A tyrosine stands on a helix of a phage tail fiber protein from Enterobacteriaceae, at a spot where the binding loops of a nanobody converge. That protein is the target here, and the nanobody is the binder. All structures are computed, and each gain or loss in binding is a prediction that has not been measured.

Target sequence: MLTLKNITRYIPEFPADFPDVVWLQTEDGLDWYYHRARFADDTVKICYDKTGLIRSFSTDVQHLSPEGFSVTEVSPASIPEGMKDPAGWCWDGKKIKPVTTVVTTRTRAELLADLARLQAEIESLKD

Starting nanobody: QVQLVESGGGLVQAGGSLRLSCAASGYIDDIYIMGWFRQAPGKEREGVAAMYLFGGTTLYADSVKGRFTISRDKGKNTVYLQMDSLKPEDTATYYCAAGEGDKVPRSSVQWGQGTQVTVSS

The two are predicted to dock like this:
């Protein structure tokens, strides 16, 4: 089973004069558009974030939007019966599991910490 | 070294068609993408169309979408550019380019010598 991890933007050495193309690479420098063809036709491709939450899946890898995520493939038999959309499912590196989360209201302190972290991240980006 | 040879350029009236060919030879095992670029006198080179040689993903400039089609001969390392509904603004020298590095796209880009396409009004 193939996994292409942590897909981000880059500028390839092949001339990038195509204004509609967002060039993408894996964390180890593999071009996404070239290497996505290595996924098998008869597998389900799942797109997941850094916490393992599944964001999308498709039998056709070309339907995924992989920027900011990782992509792996599983046999169709590995898809849980109740998984009709990606909400509430995660990838643990071996199988698809329901998110085991106690539904709690996050505290005000936790929300403020998340806000401060996001604000710092935005301030580190220059116009 | 990879050598690229373009052919198929010429003079055509507006609305006409041409088919360009680019044959790759030499050390071709590492080519991951081939494409067509064009440059008119006094203008910047611009991308026209490209194709990943594994999986067949194609890319087009907006100005040529629906009019130009890139394809390849799977038995040969030759890519084609079918140019239909040609316009005078398509007049340019057309260059074939090949990107090496199918594992890590950090290798060199090889260029052909170019073929002239002239579209008369």
């Amino acid at each position: 089973m193939l996994t292409l991890k942590n897909i981000t933007r880059y500028i390839p050495e092949f001339p990038a004069d195509f204004p509609d193309v967002v060039w993408l690479q894996t964390e180890d420098g593999l071009d996404w558009y070239y290497h996505r063809a290595r996924f098998a036709d008869d597998t389900v491709k799942i797109c997941y974030d850094k916490t393992g939450l599944i964001r999308s899946f498709s039998t056709d890898v070309q339907h995924l939007s992989p920027e900011g995520f990782s992509v792996t493939e599983v046999s169709p038999a590995s898809i849980p019966e109740g998984m009709k959309d990606p909400a509430g499912w995660c990838w643990d590196g071996k199988k698809i599991k329901p998110v085991t989360t106690v539904v709690t209201t996050r505290t005000r302190a936790e929300l403020l910490a998340d806000l401060a972290r996001l604000q710092a991240e935005i301030e580190s980006l220059k116009d | 070294q990879v050598q690229l040879v373009e052919s198929g350029g010429g003079l055509v009236q507006a609305g006409g068609s041409l088919r360009l060919s680019c044959a790759a030879s030499g050390y071709i095992d590492d080519i991951y993408i081939m494409g067509w670029f064009r440059q008119a006198p006094g203008k910047e080179r611009e991308g026209v169309a490209a194709m990943y040689l594994f999986g067949g993903t194609t890319l087009y400039a907006d100005s040529v979408k629906g009019r130009f089609t890139i394809s390849r001969d799977k038995g040969k390392n030759t890519v084609y550019l079918q140019m239909d509904s040609l316009k005078p603004e398509d007049t340019a020298t057309y260059y074939c380019a090949a990107g090496e590095g199918d594992k890590v796209p950090r290798s060199s880009v090889q260029w052909g010598q170019g073929t002239q396409v002239t579209v008369s009004s």

Residues are numbered sequentially along each chain, without an antibody scheme. The tyrosine is the target's Tyr34, approached by the binder's Tyr32, Tyr52, Phe54 and Asp102. A target loop bearing Phe14, Pro15 and Phe18 offers a second, largely nonpolar surface. Every swap is made in the binder, and each mutant is compared with the template, meaning the best design so far.

Swapping Ile33 to Phe, Asp102 to Gln and Lys103 to Thr seems to diminish predicted affinity. In the template, Ile33 of CDR1 rests against the target's Phe14 and Trp23, while Asp102 of CDR3 lies on Tyr34 and makes a backbone hydrogen bond to His35. Lys103 only grazes the target. The mutant cannot be placed reliably, so the loss cannot be traced to one swap.

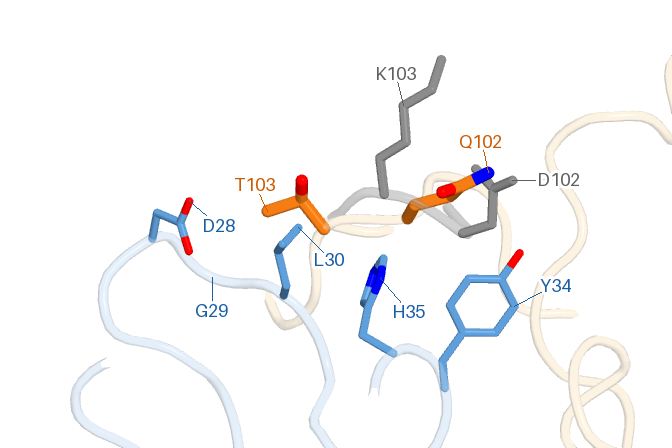
Asp102 to Gln and Lys103 to Thr near target Leu30, Tyr34 and His35, with old side chains gray, new ones orange and target residues blue. The close-ups each come from a single predicted structure, whose polar contacts are dashed; only those that persist from model to model count as bonds in the text.

As far as predicted binding goes, Gly55 to Ile with Asp102 to His is detrimental. Gly55, in CDR2, skims the target's Ala37. A branched side chain could crowd that spot or stiffen the loop, while histidine removes the negative charge beside the target's His35. With no dependable model of the complex, both ideas remain conjecture.

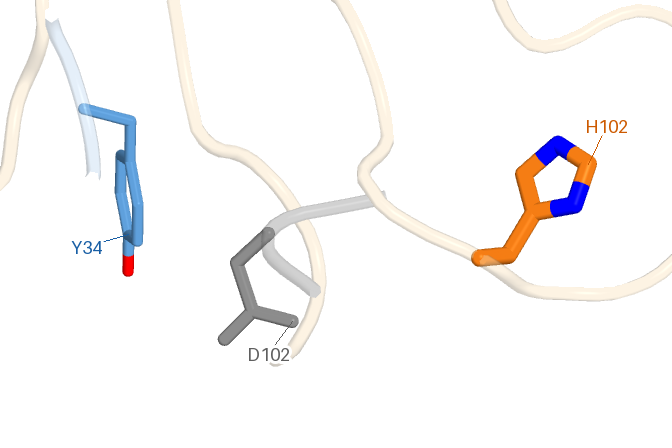
Asp102 to His beside target Tyr34, with the mutant laid onto the template's pose.

The sequence containing Ile33 to Arg and Gly55 to Phe is predicted to bind more loosely. Arginine puts a long, charged side chain where isoleucine meets the rings of the target's Phe14 and Trp23, and phenylalanine adds bulk at the CDR2 glycine. Either could disturb the fit, but no clear binding mode emerges.

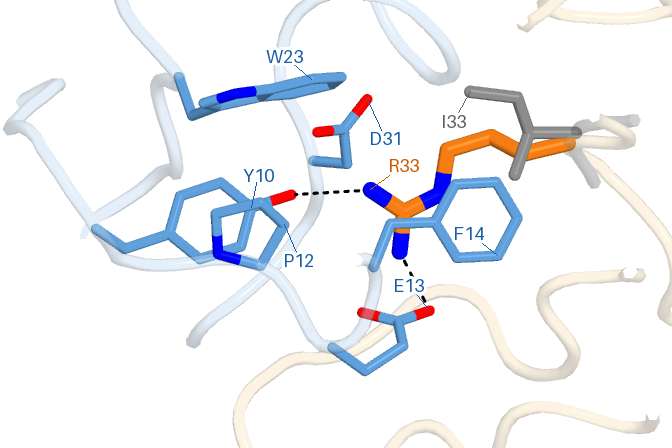
Ile33 to Arg, with target Phe14, Trp23 and Asp31 among the surrounding residues.

With Tyr52 to Lys and Ser107 to Phe introduced, computed affinity falls. Tyr52 of CDR2 hydrogen bonds to the target's Asp31 and lies against Tyr33 and Tyr34. Lysine could in principle pair with the aspartate, but it has no flat ring for the tyrosines. Ser107 of CDR3 is only marginally in contact, at the target's Glu13. The mutant's own contacts are uncertain.

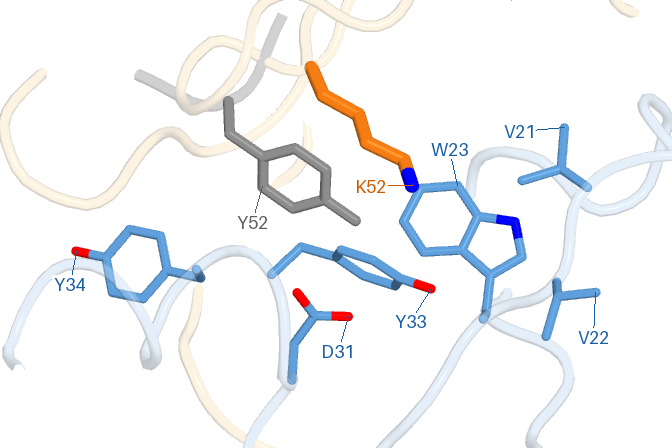
Tyr52 to Lys among target Trp23, Asp31, Tyr33 and Tyr34.

Given Tyr52 to His and Ala97 to Val, the binder is expected to engage the target less readily. Histidine keeps a ring, but a smaller one that may not span tyrosine's contacts. Valine enlarges a residue at the base of CDR3 that already touches the target's Phe14. Again the complex is too uncertain to separate the effects.

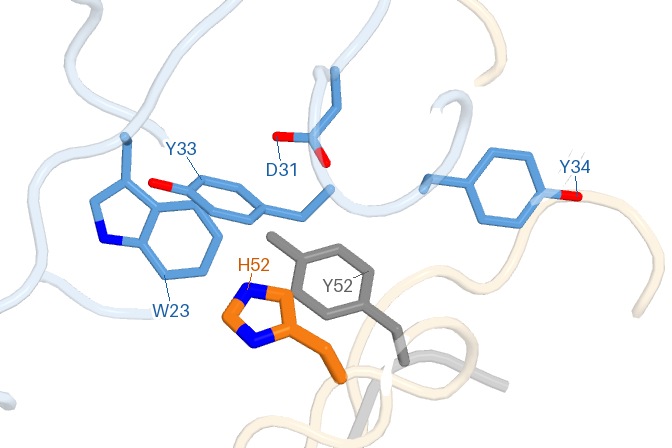
Tyr52 to His beside target Trp23, Asp31, Tyr33 and Tyr34.

Should Phe54 be swapped to Arg and Lys103 to Tyr, predicted recognition of the target improves greatly. Arg54 in CDR2 covers the same target residues as phenylalanine, Tyr34, Ala37 and Arg38, although it brings a positive charge close to that of Arg38. Tyr103 settles against the target's Asp28 and Gly29, in a loop that lysine scarcely reaches. Next door, Asp102 now packs on His35 and gains a hydrogen bond between its backbone and that of the target's Asp31. Better seating of CDR3 is a plausible cause, though neither swap is tested alone. This mutant becomes the template.

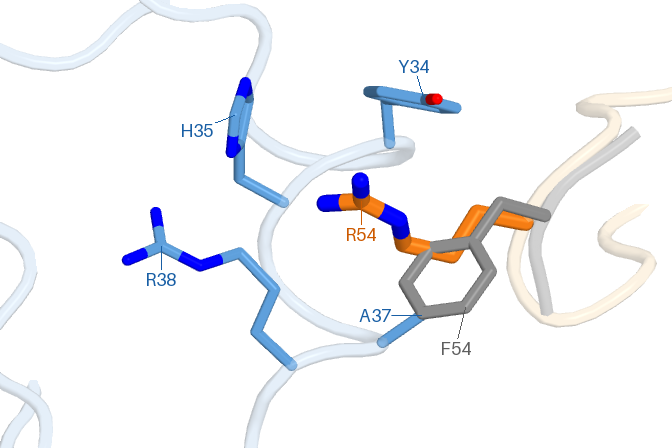
Phe54 to Arg against target Tyr34, His35, Ala37 and Arg38.

The combination of Ile31 to Asp, Thr57 to Phe and Leu59 to Val seems to enhance predicted affinity. The binder's new Asp31, in CDR1, hydrogen bonds to the target's Tyr34, which isoleucine merely brushes. In CDR2, Phe57 trades threonine's hydrogen bond to the target's Arg36 for packing on Tyr33. The shorter Val59 keeps the target's Phe18 and Val21 but releases Trp23, which the binder's Tyr52 now touches. A new polar contact and a new ring contact may together outweigh the losses. All three swaps are carried forward.

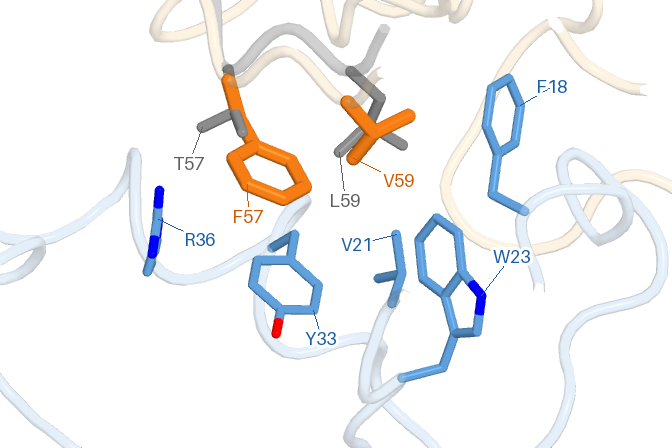
Leu59 to Val and Thr57 to Phe near target Phe18, Val21, Trp23, Tyr33 and Arg36.

For predicted binding, Gly99 to Asp together with Asp102 to Tyr is strongly detrimental. Tyr102 keeps contact with the target's Tyr34 and His35 and adds Leu30, which hardly looks harmful. Asp99, however, presses a carboxylate against the target's Phe14, where glycine takes up almost no room, and the binder's Ile33 loses Pro15. Shedding water from a charge next to a nonpolar ring is costly, which makes Asp99 the likelier liability.

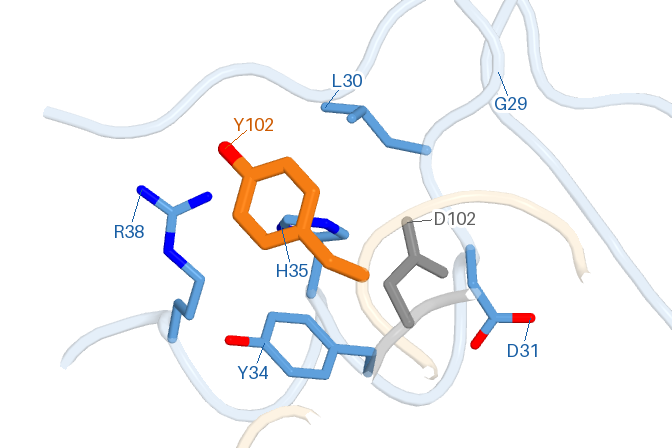
Asp102 to Tyr among target Leu30, Asp31, Tyr34 and His35.

The mutant containing Phe57 to Trp and Val104 to Tyr binds far more loosely in the prediction. Trp57 retains the target's Tyr33 and also reaches Trp23. In CDR3, valine's packing on the target's Phe14 gives way to a tyrosine that only glances off Glu13 and Gly29. The larger residue may not fit valine's place, and the added contact at 57 does not rescue the pair.

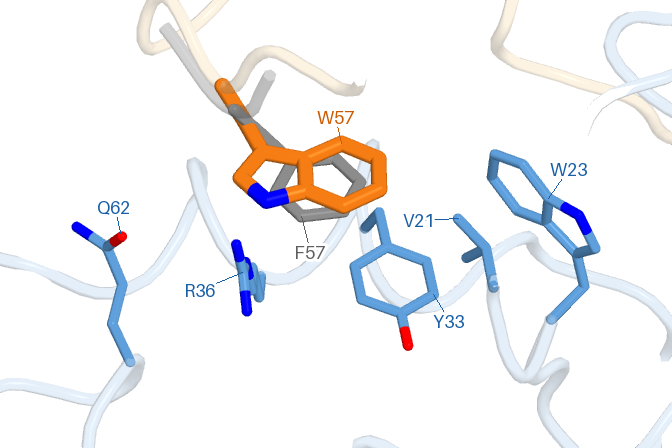
Phe57 to Trp near target Val21, Trp23, Tyr33 and Arg36.

With Ile33 to Leu, Gly101 to Glu and Arg106 to His introduced, modelled affinity falls sharply. Leucine branches differently from the isoleucine lying on the target's Phe14 and Pro15. Glutamate adds bulk and charge in CDR3 beside the target's Tyr34, and histidine replaces an arginine that makes a backbone hydrogen bond to Glu13. No credible arrangement of the complex is found to show which matters.

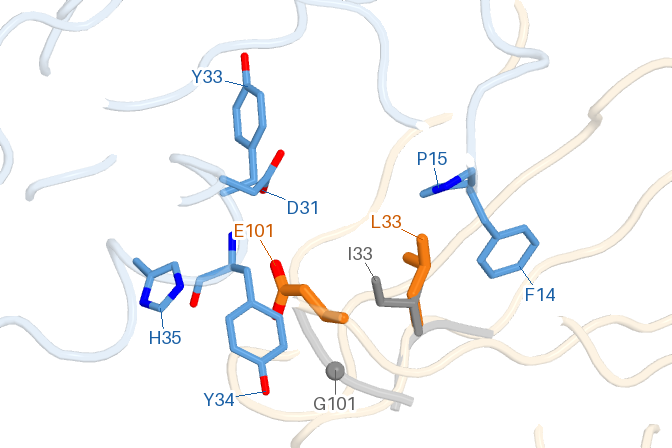
Ile33 to Leu and Gly101 to Glu near target Phe14, Pro15 and Tyr34, with the mutant laid onto the template's pose.

Carrying Phe57 to Met and Asp102 to Leu, the binder is predicted to bind much less readily. Methionine offers a flexible chain in place of the ring on the target's Tyr33, and leucine's side chain cannot hydrogen bond to His35. Nonpolar character at both positions is apparently not enough, although the mutant's placement is too doubtful to say more.

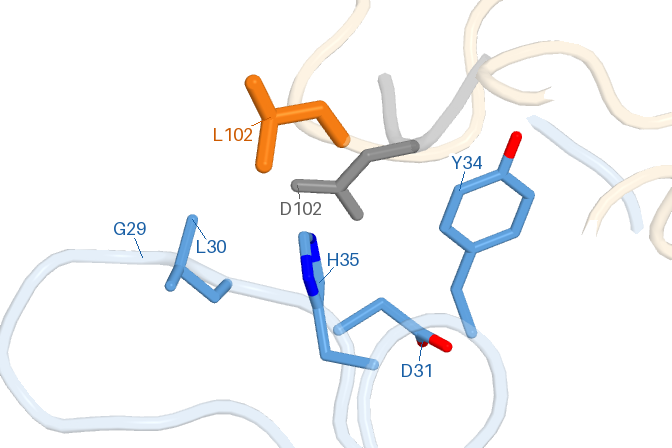
Asp102 to Leu near target Leu30, Asp31, Tyr34 and His35.

Should Phe57 be swapped to Ile and Gly101 to Asn, predicted recognition deteriorates markedly. Isoleucine lacks a flat face for the target's Tyr33, and asparagine may restrict a CDR3 backbone that glycine leaves free to bend beside Tyr34. These are inferences from the template, since the mutant finds no convincing position on the target.

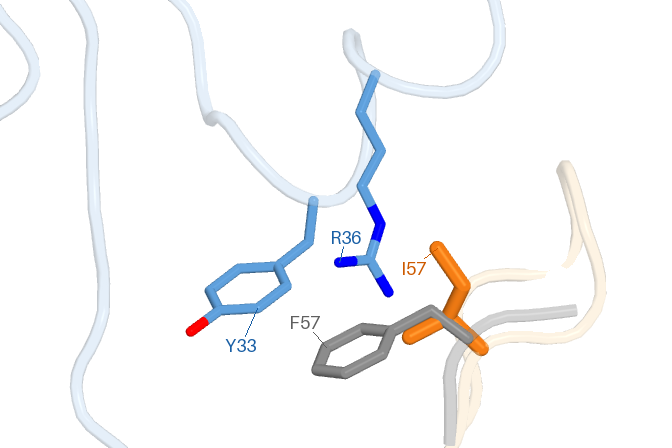
Phe57 to Ile beside target Tyr33 and Arg36.

Swapping Arg54 to Phe and Asp102 to Tyr seems to enhance computed affinity. In the template, Arg54 now packs only on the target's Ala37, whereas the restored phenylalanine covers Tyr34, Ala37 and Arg38 without a competing charge. Tyr102 spreads over the target's Leu30, Tyr34 and His35, with backbone hydrogen bonds to Asp31 and His35. This mutant becomes the template. Tyr102 makes the same contacts in the earlier mutant with Asp99, which strengthens the suspicion of that aspartate, though position 54 also differs. Arg54 looks dispensable, suggesting that its earlier gain owes more to Tyr103.

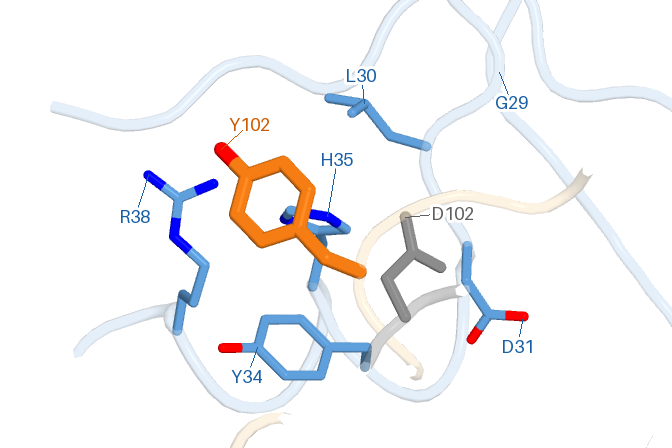
Asp102 to Tyr with target Gly29, Leu30, Asp31, Tyr34, His35 and Arg38.

As far as modelled binding goes, Ile33 to Trp with Tyr52 to Leu and Phe54 to Trp is severely detrimental. Leucine gives up both the ring and the hydroxyl with which Tyr52 engages the target's Trp23, Asp31, Tyr33 and Tyr34. The tryptophans add bulk at positions already in close contact. Crowding and lost bonding are both possible, but the model offers no trustworthy complex.

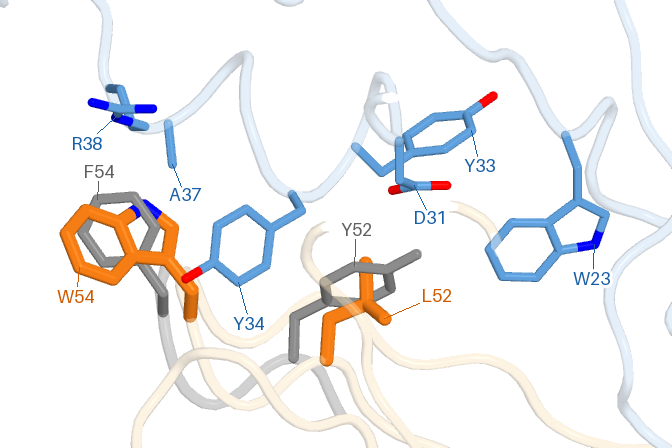
Tyr52 to Leu and Phe54 to Trp near target Asp31, Tyr33, Tyr34 and Arg38.

The sequence containing Phe57 to Leu, Gly101 to His and Val109 to Tyr is expected to bind much more loosely. Leu57 keeps the target's Tyr33 but exchanges Val21 for Arg36. His101 makes only fleeting contacts, and Tyr109 in CDR3 meets the target's Phe14 as valine does. Meanwhile the binder's Ile33, Phe37 and Ala50 all lose the target's Pro15, suggesting that added bulk displaces this loop from the nanobody.

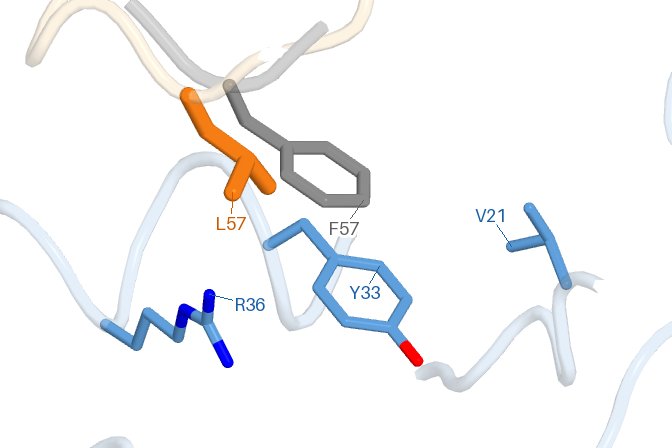
Phe57 to Leu near target Val21, Tyr33 and Arg36.

With Phe57 to Arg and Tyr102 to His introduced, predicted affinity drops steeply. Arg57 still touches the target's Tyr33, but it loses Val21 and sits near the like charge of Arg36. His102 preserves the backbone hydrogen bonds and adds a bond to the target's Tyr34, yet no longer packs on Leu30 or His35. Repulsion and reduced coverage probably outweigh the extra bond.

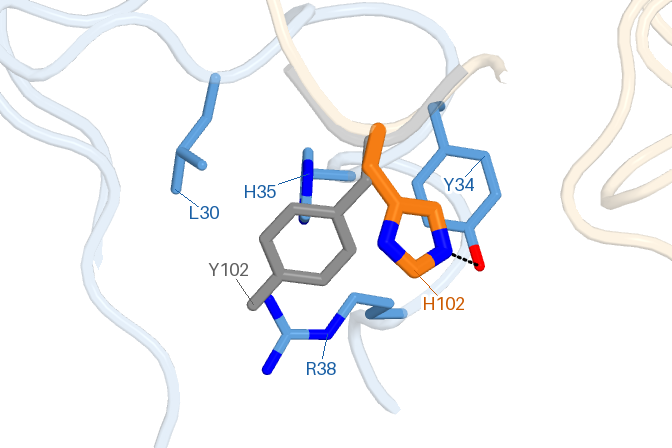
Tyr102 to His near target Leu30, Tyr34, His35 and Arg38.

Given Phe57 to Thr and Tyr103 to Lys, the binder is computed to engage the target far less readily. Both swaps restore starting residues. Thr57 touches the target's Tyr33 but loses Val21, without regaining its bond to Arg36, and Lys103 meets Leu30 as tyrosine does. In the framework, Arg45 gains a salt bridge with the target's Asp17 while Lys65 loses one with Asp20. These shifts only partly explain so large a loss, which points to the value of at least one of the two rings.

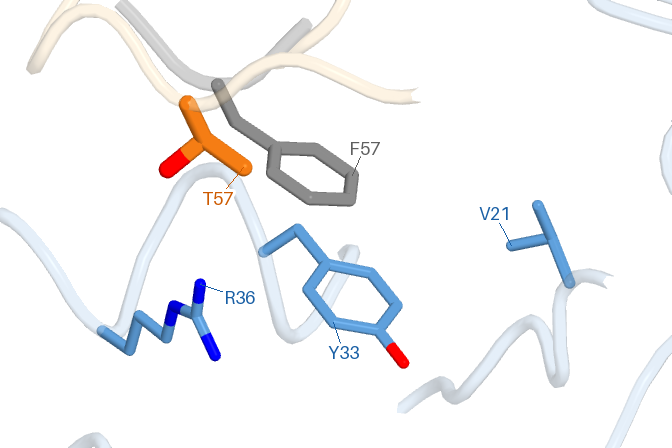
Phe57 to Thr near target Val21, Tyr33 and Arg36.

The best design overall carries Ile31 to Asp, Thr57 to Phe, Leu59 to Val, Asp102 to Tyr and Lys103 to Tyr, with Phe54 back in place. It is predicted to bind far better than the starting nanobody, and its interface is modelled with confidence.

Final sequence: QVQLVESGGGLVQAGGSLRLSCAASGYIDDDYIMGWFRQAPGKEREGVAAMYLFGGFTVYADSVKGRFTISRDKGKNTVYLQMDSLKPEDTATYYCAAGEGYYVPRSSVQWGQGTQVTVSS

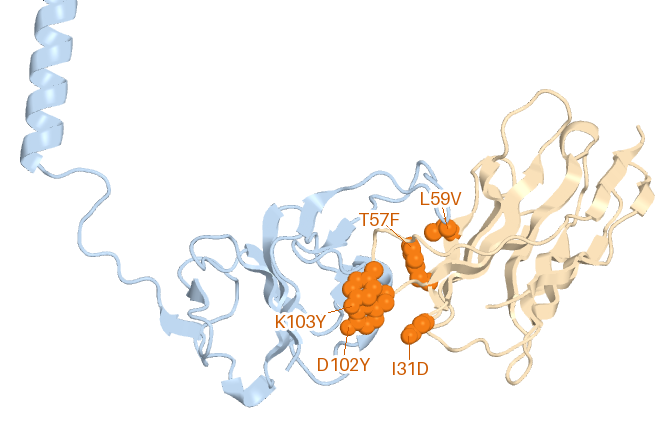
The whole final complex, with the target pale blue, the binder pale orange and side chains that differ from the start as orange spheres.

The predictions favor a binder that surrounds the target's helix with aromatic rings. Tyr52, Phe54 and Tyr102 enclose the target's Tyr34, Phe57 bridges Val21 and Tyr33, and Tyr103 rests on Leu30. Polar groups secure the arrangement: the binder's Asp31 bonds to Tyr34, its Tyr52 and Arg106 engage the target's Asp31, and CDR3 backbone pairs with the target's Gly29 and Asp31. The target's Phe14, Pro15 and Phe18 appear best served by compact nonpolar side chains at binder positions 33, 50, 59, 97 and 109, alongside framework Phe37.

The same predictions argue against replacing Ile33, Tyr52 or Phe57, enlarging Val104 or the glycines at 55, 99 and 101, and placing a charge against the target's Phe14 or a positive group beside its Arg36. Because every mutant combines swaps, these preferences are inferred from recurring patterns and chemistry, and none is established for a single position alone.